Biochemist: Our subject is the ABM domain-containing protein from Pseudomonadota, and the patch the binder covers is largely nonpolar, built from helices, strands and loops, with charged side chains scattered through it. This is the target, possibly one domain of a longer protein: MAVTEIVRLRPAEGVDEETFLAASEVFEQDYVRHRQGFIRRTLLRGDDGDWAVIVDWATITDAEASMAAFPTDAASAPFKAVLDPATFEMKRYVVERIFEPS
The binder is a minibinder of 74 residues, and this is its starting sequence: NKEEKKQKPERPVAIIAIKVDQAAAAIIKKIRKHHHHHHHNKKVEKEEQKAKAIALSIKKLAVRLMFILKKIID

Co-folded model of the target and the binder:
């Protein structure tokens, strides 16, 4: 079954928006899009310095494998370096329904 | 009967990995800033590689520890 991961995060202190966006793009290019079952990654910017990432996976196994490799994979280290660990939250949801436009 | 389904160690391990990689990046930035004022050399590359290797070792240990703790809680 397809799953959606919702990640809440903020840039680390002193990391400007341009640096954060560049690191997120490299992380997508070098890590995320090569993962088995990857469908889509959406980076969202909130009004008050909150950011969110939505990642869609084909199966829960694919999402779990990606997160299991995330701590130690070298391609993810530059992105982890620009995150505020105190604000990092992740939840995974089973996709129950998708409603498309006509 | 189990009280709750056992939790995956993904989130705590991810947070530890973020902290470790941020610390490693700060150390590497200091090394590079010093050598921006001096000629680049093999010693600088070795120190950067050592910081990255230590960070990786800590992250691997965190993964192992969280699985051990999960088993104990279970």
């Amino acid at each position: 079954m397809a799953v959606t991961e919702i990640v809440r995060l903020r840039p680390a202190e002193g990391v400007d928006e341009e640096t954060f966006l560049a690191a997120s793009e490299v992380f997508e290019q070098d890590y995320v899009r090569h993962r088995q079952g990857f469908i889509r990654r959406t980076l969202l910017r909130g009004d008050d310095g909150d950011w969110a990432v939505i990642v869609d996976w084909a199966t829960i196994t694919d999402a779990e494998a990606s997160m299991a490799a995330f701590p130690t994979d070298a391609a993810s280290a530059p992105f982890k370096a620009v995150l505020d660990p105190a604000t990092f939250e992740m939840k995974r949801y089973v996709v129950e329904r998708i409603f498309e436009p006509s | 009967n189990k009280e709750e389904k056992k939790q995956k160690p993904e989130r705590p391990v991810a947070i530890i990995a973020i902290k470790v990689d941020q610390a490693a990046a700060a150390i590497i930035k200091k090394i590079r800033k010093h050598h921006h004022h001096h000629h680049h050399n093999k010693k600088v590359e070795k120190e950067e590689q050592k910081a990255k290797a230590i960070a990786l070792s800590i992250k691997k240990l965190a993964v192992r520890l969280m699985f051990i703790l999960k088993k104990i809680i279970d």
What does the starting interface look like?

Structural biologist: First, a caution: every structure and every ranking we discuss is computed, and no laboratory binding measurement supports any of them. In the model, helix 1 of the binder does most of the work. Its I18 sits among the target's K80, L83, P85 and F88, A14 rests on F70, and A17 touches P71 and K80. Charge pairs surround these: binder K8 with target E64, E10 with R92, and D21 with K80. Helix 2 adds L56 against the target's T72 and V63 against P71, while its K59 lies near K80, which carries the same charge.

Biochemist: Take I15V/A17L first. Both positions are on helix 1. I15 only grazes the target's P85 and F88, while A17 sits against P71 and K80. One side chain shrinks and the other grows. What happens?

Structural biologist: The variant is predicted to bind worse than the starting design, which stays the current lead. The model gives no reliable placement for the pair, so there are no new contacts to read. Leucine may be too bulky where alanine sat close to P71, but the two mutations came together and neither can be blamed alone.

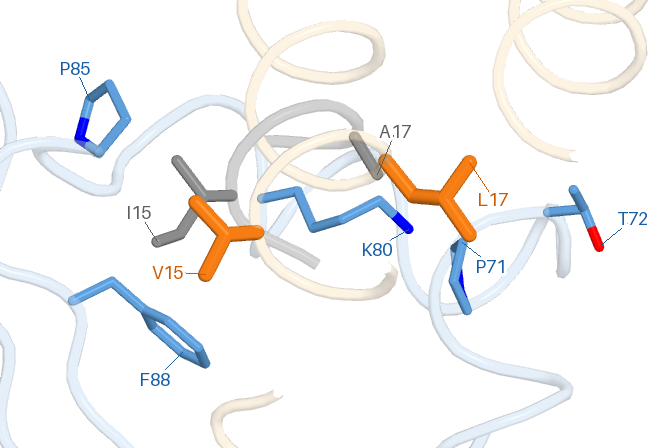
Close-up of I15V/A17L laid onto the earlier design's pose, with the old side chains in gray, the new ones in orange and the target's P71, T72, K80, P85 and F88 in blue. These views use one predicted model apiece and draw its polar contacts as dashes; a bond that most other predictions lack is treated as absent in the text.

Biochemist: Next is I18M, also on helix 1. I18 touches the target's K80, L83, P85 and F88. Methionine is nonpolar too, but longer and unbranched. Does it serve as well?

Structural biologist: Predicted affinity is lower, so the starting design remains the current lead. Again the model offers no dependable pose. Since both residues are nonpolar, the likelier issue is shape: a branched isoleucine may fill this pocket of side chains better than a flexible methionine.

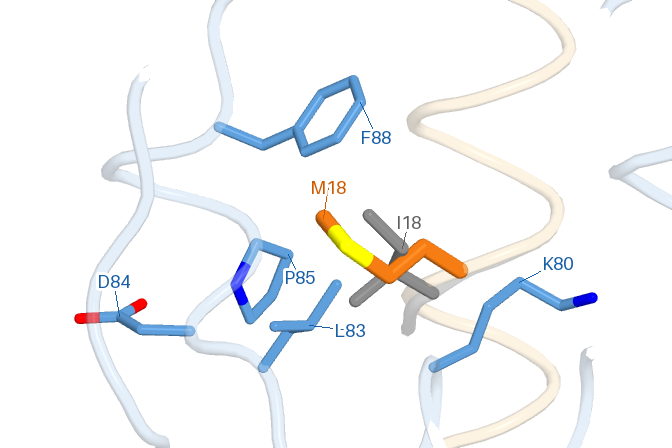
Close-up of I18M laid onto the earlier design's pose, with the target's K80, L83, D84, P85 and F88.

Biochemist: Now A14L. A14 is on helix 1, and its small side chain meets only the target's F70. What does a larger nonpolar residue do there?

Structural biologist: This variant is predicted to bind far more tightly, and it becomes the current lead. L14 reaches the target's M67 and F88 as well as F70, so the gain probably comes from greater nonpolar contact. Neighbors shift too. Binder R11 now hydrogen-bonds to the backbone of F88 and pairs with E89, and Q22 hydrogen-bonds to the backbone of K80. In exchange, V13 leaves P71, A17 leaves K80, and D21 leaves A77.

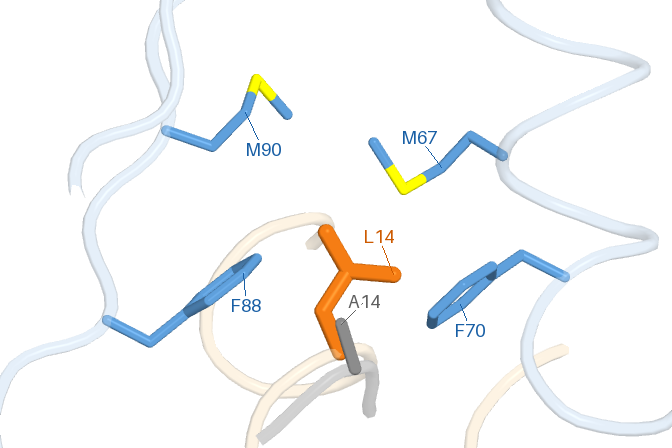
Close-up of A14L, with the target's M67, F70, F88 and M90.

Biochemist: On helix 2, consider K60R. K60 lies at the margin, just brushing the target's T72, and the mutation keeps the positive charge. Does it matter?

Structural biologist: Hardly: predicted affinity is about the same, and the A14L design stays the current lead. R60 makes the same faint contact with T72. Binder M66 loses its contact with the target's A68, without a visible penalty. Keeping the charge at an edge position probably explains why so little changes.

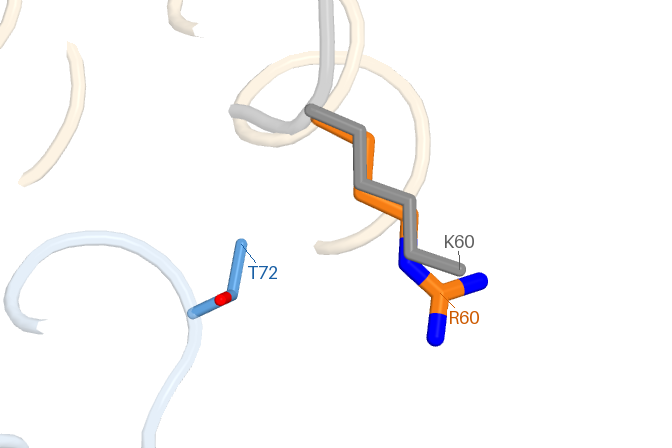
Close-up of K60R, with the target's T72.

Biochemist: Then D21Q/Q22T, two neighbors on helix 1. D21 forms a salt bridge with the target's K80, and the side chain of Q22 hydrogen-bonds to the backbone of K80 and L83. What if the first loses its charge and the second is shortened?

Structural biologist: The pair is predicted to impair binding severely, and the current lead is unchanged. No confident arrangement emerges for either new residue. Glutamine is neutral, so it cannot replace the salt bridge, and that may be part of the cost. How much belongs to Q22T is not separable here.

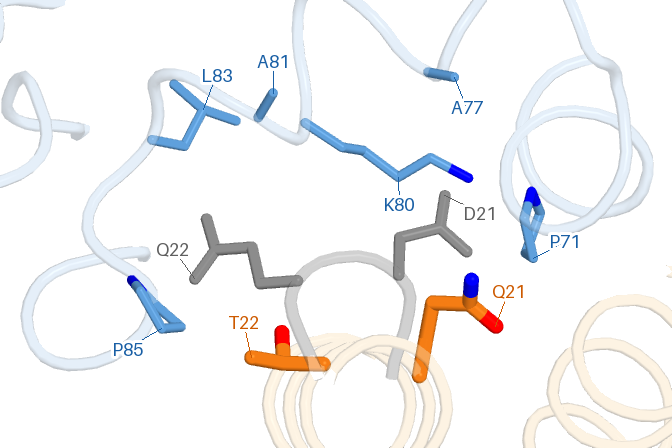
Close-up of D21Q/Q22T laid onto the earlier design's pose, with the target's P71, A77, K80, A81, L83 and P85.

Biochemist: Q49R is a different case. Q49 is on helix 2 and has no lasting contact with the target. Does an added positive charge change anything?

Structural biologist: Predicted affinity is essentially level with the current lead, which is kept. R49 finds no lasting contact either. The simplest inference is that this position lies too far from the target for its side chain to count.

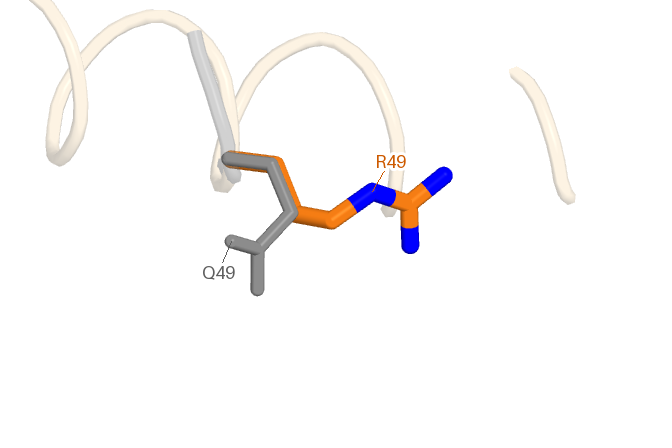
Close-up of Q49R, where no target residue is near enough to be drawn.

Biochemist: Back to Q22, this time alone, as Q22H. Histidine is polar but has a ring. Can it do glutamine's job against the backbone of the target's K80 and L83?

Structural biologist: By this prediction it binds much more weakly, so the current lead stands. H22 rests on the target's P85 and makes neither hydrogen bond. Binder R11 also loses its contacts with F88 and E89, although V13 regains P71 and A17 regains K80. Losing glutamine's polar contacts is the likeliest reason, and the recovered nonpolar ones do not make up for it.

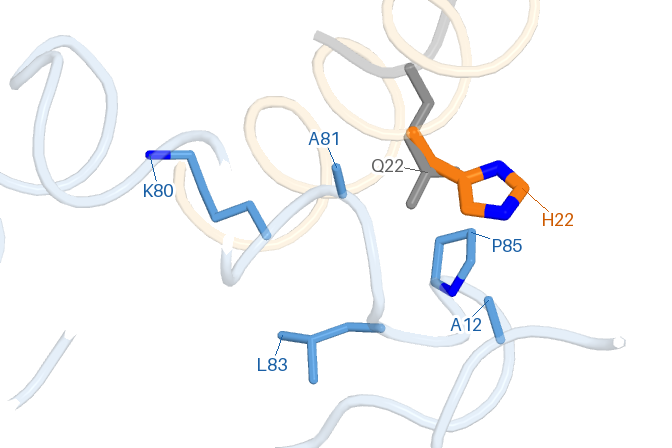
Close-up of Q22H, with the target's A12, K80, A81, L83 and P85.

Biochemist: A17L/D21F puts two larger nonpolar residues on helix 1. A17 touches the target's P71, and D21 holds the salt bridge with K80. How does that pair fare?

Structural biologist: Much worse, as predicted, and the current lead does not change. Neither side chain gets a trustworthy placement. Phenylalanine has no charge to offer K80, which may account for some of the drop. Leucine at 17 may contribute as well, but it has been tried only alongside other mutations.

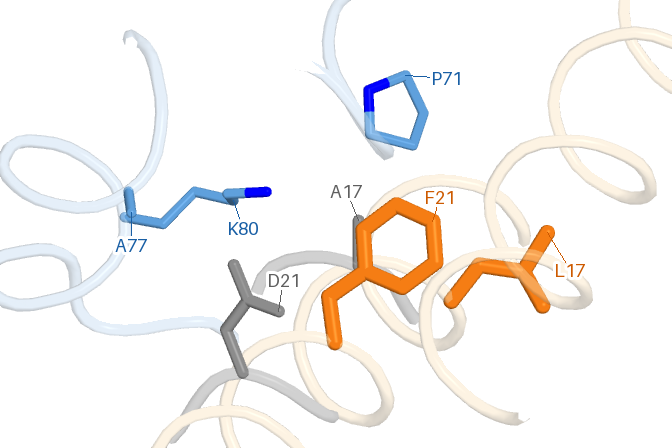
Close-up of A17L/D21F laid onto the earlier design's pose, with the target's P71, A77 and K80.

Biochemist: On helix 2, K59R/F67M. K59 hydrogen-bonds to the backbone of the target's P71 and packs against that residue, despite sitting near the like-charged K80. F67 rests on A68. Are these conservative swaps tolerated?

Structural biologist: No, predicted affinity is far lower, and the current lead is retained. The model is not sure where either new residue goes. Arginine is bulkier than lysine, and methionine lacks phenylalanine's aromatic ring, so either could disturb the fit. This pair cannot tell us which does.

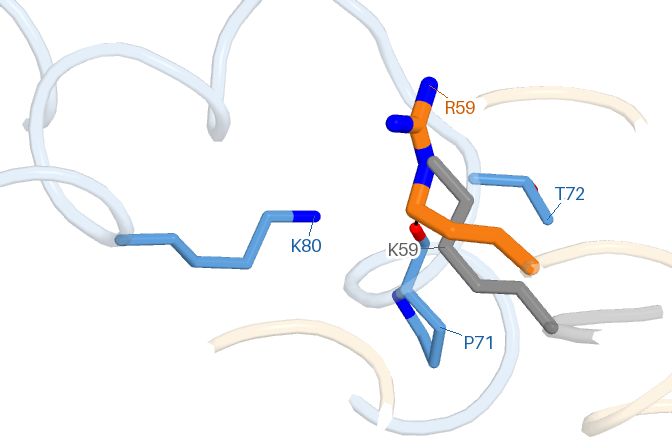
Close-up of K59R, with the target's P71, T72 and K80.

Biochemist: E10I swaps a charged residue on helix 1 for a nonpolar one. E10 pairs with the target's R92 and touches M67, but it also sits near E64, which is negative like itself. Does removing that charge help or hurt?

Structural biologist: The variant is predicted to bind worse, so we keep the current lead. I10 has no lasting contact with the target. Binder V13 and L14 gain P71, and A17 gains K80, but R11 gives up E89 and Q22 gives up the backbone of K80. The lost charge pair with R92 probably costs more than relief from E64 returns.

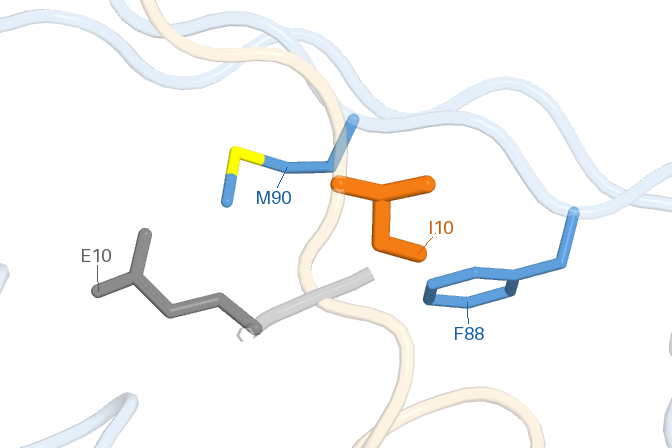
Close-up of E10I, with the old binder laid onto the new pose and the target's F88 and M90.

Biochemist: L14M/V63H touches both helices. L14 lies among the target's M67, F70 and F88, and V63 sits against P71. What do methionine and histidine do in their places?

Structural biologist: Together they are predicted to weaken binding greatly, leaving the current lead in place. There is no reliable pose to compare. Histidine is more polar than valine and may suit the contact with P71 poorly, but the methionine could be at fault too.

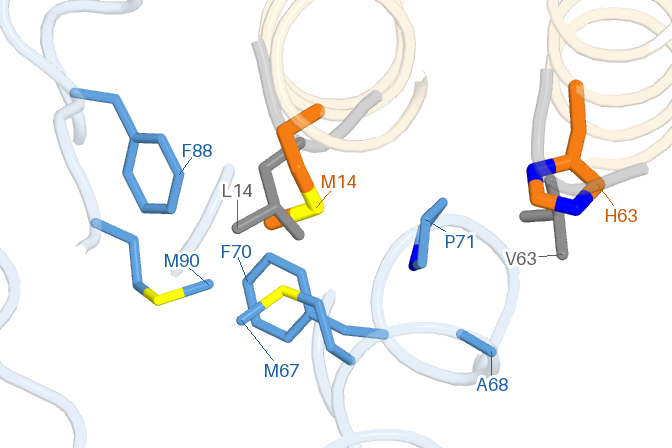
Close-up of L14M/V63H, with the target's M67, A68, F70, P71, F88 and M90.

Biochemist: E10D/A17S is subtler. E10 would keep its negative charge on a shorter side chain, and A17, which touches the target's P71, would become small and polar. Is that gentle enough?

Structural biologist: Not according to the prediction, which puts this variant far below the current lead, so nothing is carried forward. Neither new residue is placed with confidence. Aspartate may be too short to keep both M67 and R92 within reach, though the serine is an equally open suspect.

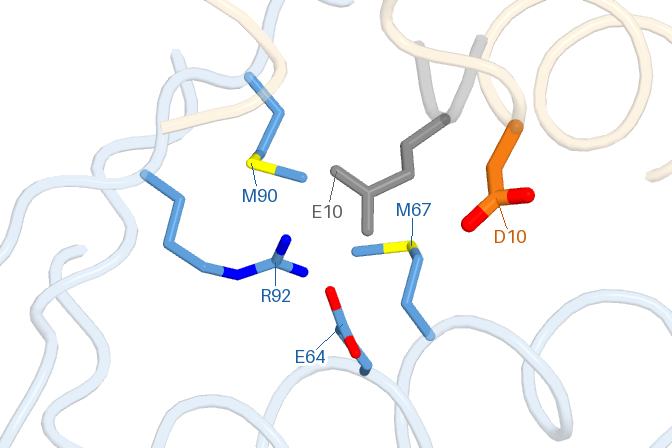
Close-up of E10D, with the target's E64, M67, M90 and R92.

Biochemist: R11I, on helix 1, replaces a long charged residue. R11 hydrogen-bonds to the backbone of the target's F88 and forms a salt bridge with E89. Can a nonpolar side chain stand in?

Structural biologist: Predicted affinity is lower, and the current lead holds. I11 does find a nonpolar partner in the target's M90, while V13 and L14 pick up P71 and I15 lets go of F88. Isoleucine cannot form R11's polar contacts, which is the probable reason for the loss.

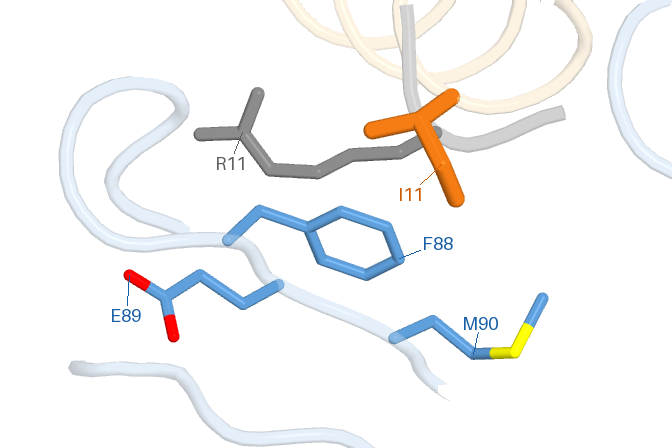
Close-up of R11I, with the target's F88, E89 and M90.

Biochemist: K59I tests position 59 by itself. It removes the charge near the target's K80, along with the hydrogen bond to the backbone of P71. Which matters more?

Structural biologist: The hydrogen bond, it seems: the variant is predicted to bind much more weakly, and the current lead stays. The new pose is uncertain, but isoleucine cannot form that bond. Easing the repulsion from K80 evidently does not compensate.

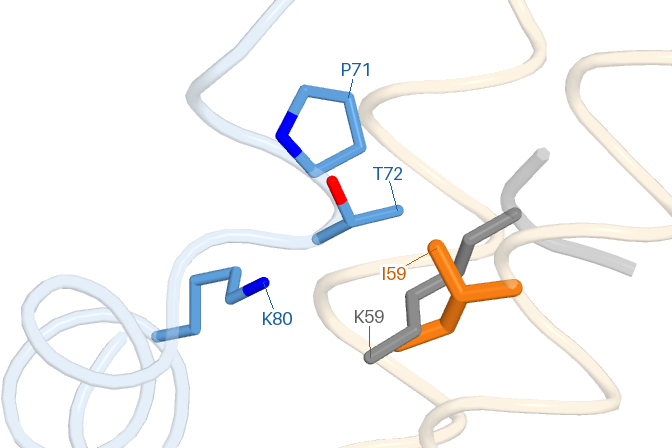
Close-up of K59I, with the target's P71, T72 and K80.

Biochemist: Near the start of helix 1, K5E reverses a charge. K5 has no lasting contact with the target. Does the reversal register?

Structural biologist: Strongly. The variant is predicted to bind far better and becomes the current lead. E5 itself still touches nothing steadily, but its neighbors do: binder E4 forms a salt bridge with the target's K91, and Q7 packs against R92 and hydrogen-bonds to its backbone. A negative charge may simply suit this positively charged part of the target better.

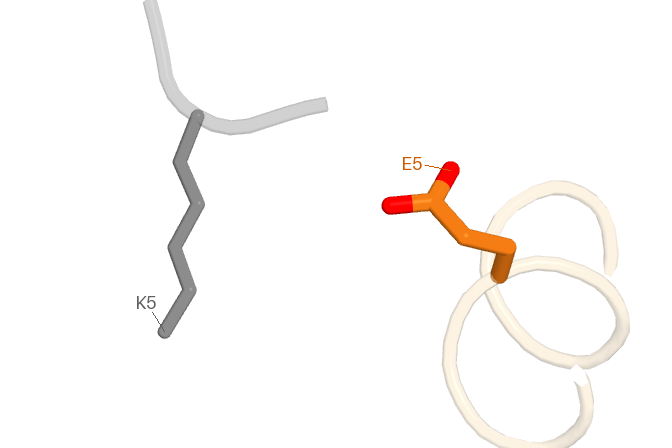
Close-up of K5E, with the old binder laid onto the new pose and no target residue near enough to be drawn.

Biochemist: With that in place, A17S alone. A17 touches the target's P71, and serine is nearly as small but can hydrogen-bond. Does it pay?

Structural biologist: The prediction says no, by a wide margin, and the K5E design remains the current lead. Locally S17 looks good, packing on P71 and hydrogen-bonding to its backbone and to K80. But E4 loses K91 and Q7 loses R92. Those losses may outweigh the new bonds, though the contacts do not fully settle it.

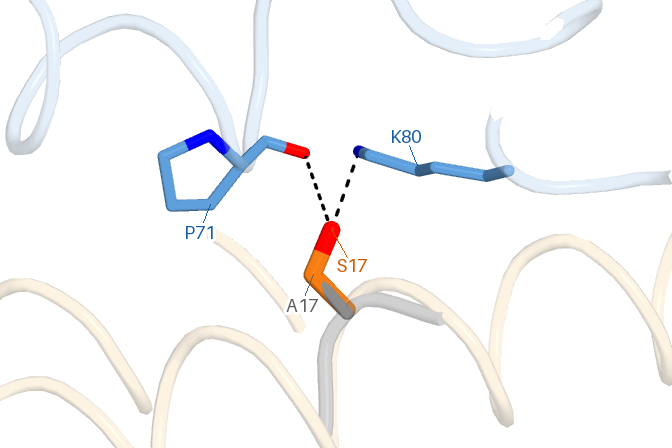
Close-up of A17S, with the target's P71 and K80.

Biochemist: P12I/A17S brings the same serine together with a change at P12, a helix 1 residue with no lasting contact with the target. What does the combination do?

Structural biologist: It is predicted to bind better, and it becomes the current lead. S17 makes the same contacts as before, and I12 touches nothing steadily. This time Q7 keeps R92, although E4 still loses K91. Binder R11 trades F88 and E89 for M90, and V13 regains P71. Because A17S alone does badly, the gain depends on P12I being present. The contacts do not show why, and P12I has not been tried by itself.

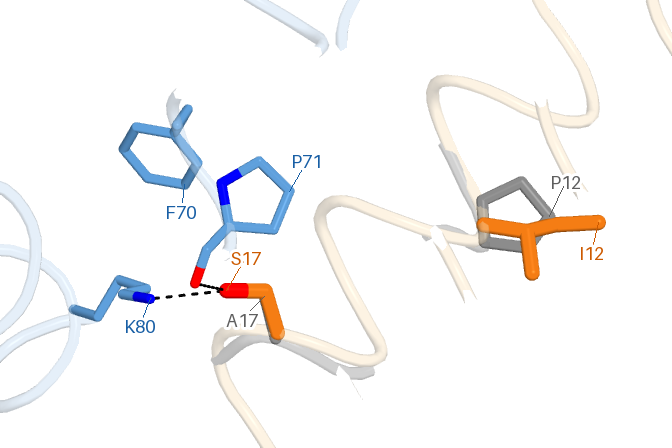
Close-up of P12I/A17S, with the target's F70, P71 and K80.

Biochemist: And Q7D/V13W, again on helix 1? Q7 packs on the target's R92 and bonds to its backbone, while V13 touches M67 and P71. One mutation adds a negative charge, the other a large aromatic ring.

Structural biologist: Predicted affinity is much lower, so the P12I/A17S design is still the current lead. The model commits to no pose. Tryptophan may be too large for valine's place, but Q7D is just as much in question.

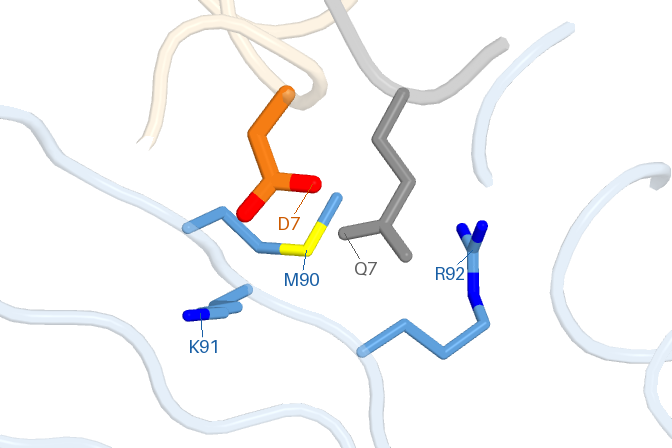
Close-up of Q7D, with the target's M90, K91 and R92.

Biochemist: So where does that leave us overall?

Structural biologist: The best design carries K5E, P12I, A14L and A17S, and it is predicted to bind far more tightly than the starting one. Its sequence is: NKEEEKQKPERIVLIISIKVDQAAAAIIKKIRKHHHHHHHNKKVEKEEQKAKAIALSIKKLAVRLMFILKKIID

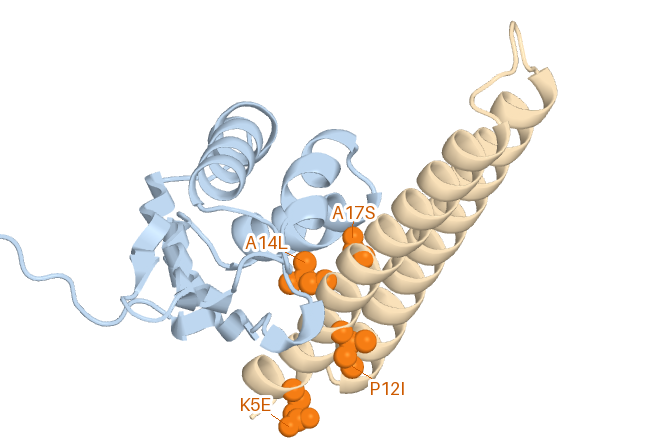
The whole final complex, with the target in pale blue, the binder in pale orange and the side chains that differ from the start as orange spheres.

Biochemist: What, then, does this target want from a binder?

Structural biologist: The predictions favor a nonpolar core on helix 1. Position 14 wants leucine rather than alanine, to cover the target's M67, F70 and F88, and position 18 prefers isoleucine to methionine among K80, L83, P85 and F88.

Around that core, specific polar groups matter. Glutamate at 10 pairs with the target's R92, and isoleucine there does worse. Glutamine at 22 reaches the backbone of K80 and L83, which histidine fails to do. Lysine at 59 holds the backbone of P71, and isoleucine is a poor substitute. Arginine at 11 is favored over isoleucine, though its salt bridge with E89 seems dispensable, since the best design lacks it. Aspartate at 21 pairs with K80, and both neutral replacements sit in variants that do badly, though never alone.

Near the target's K91 and R92, glutamate at 5 is preferred to lysine even without touching the target. Serine at 17 is favored only alongside isoleucine at 12. Positions 49 and 60 appear tolerant of arginine, so they are poor places to look for gains.

What to avoid is trading a polar contact for a nonpolar side chain, or judging a mutation by its own new contacts alone. The doubts about positions 7, 13, 63 and 67 remain, because their mutations were tested only in pairs.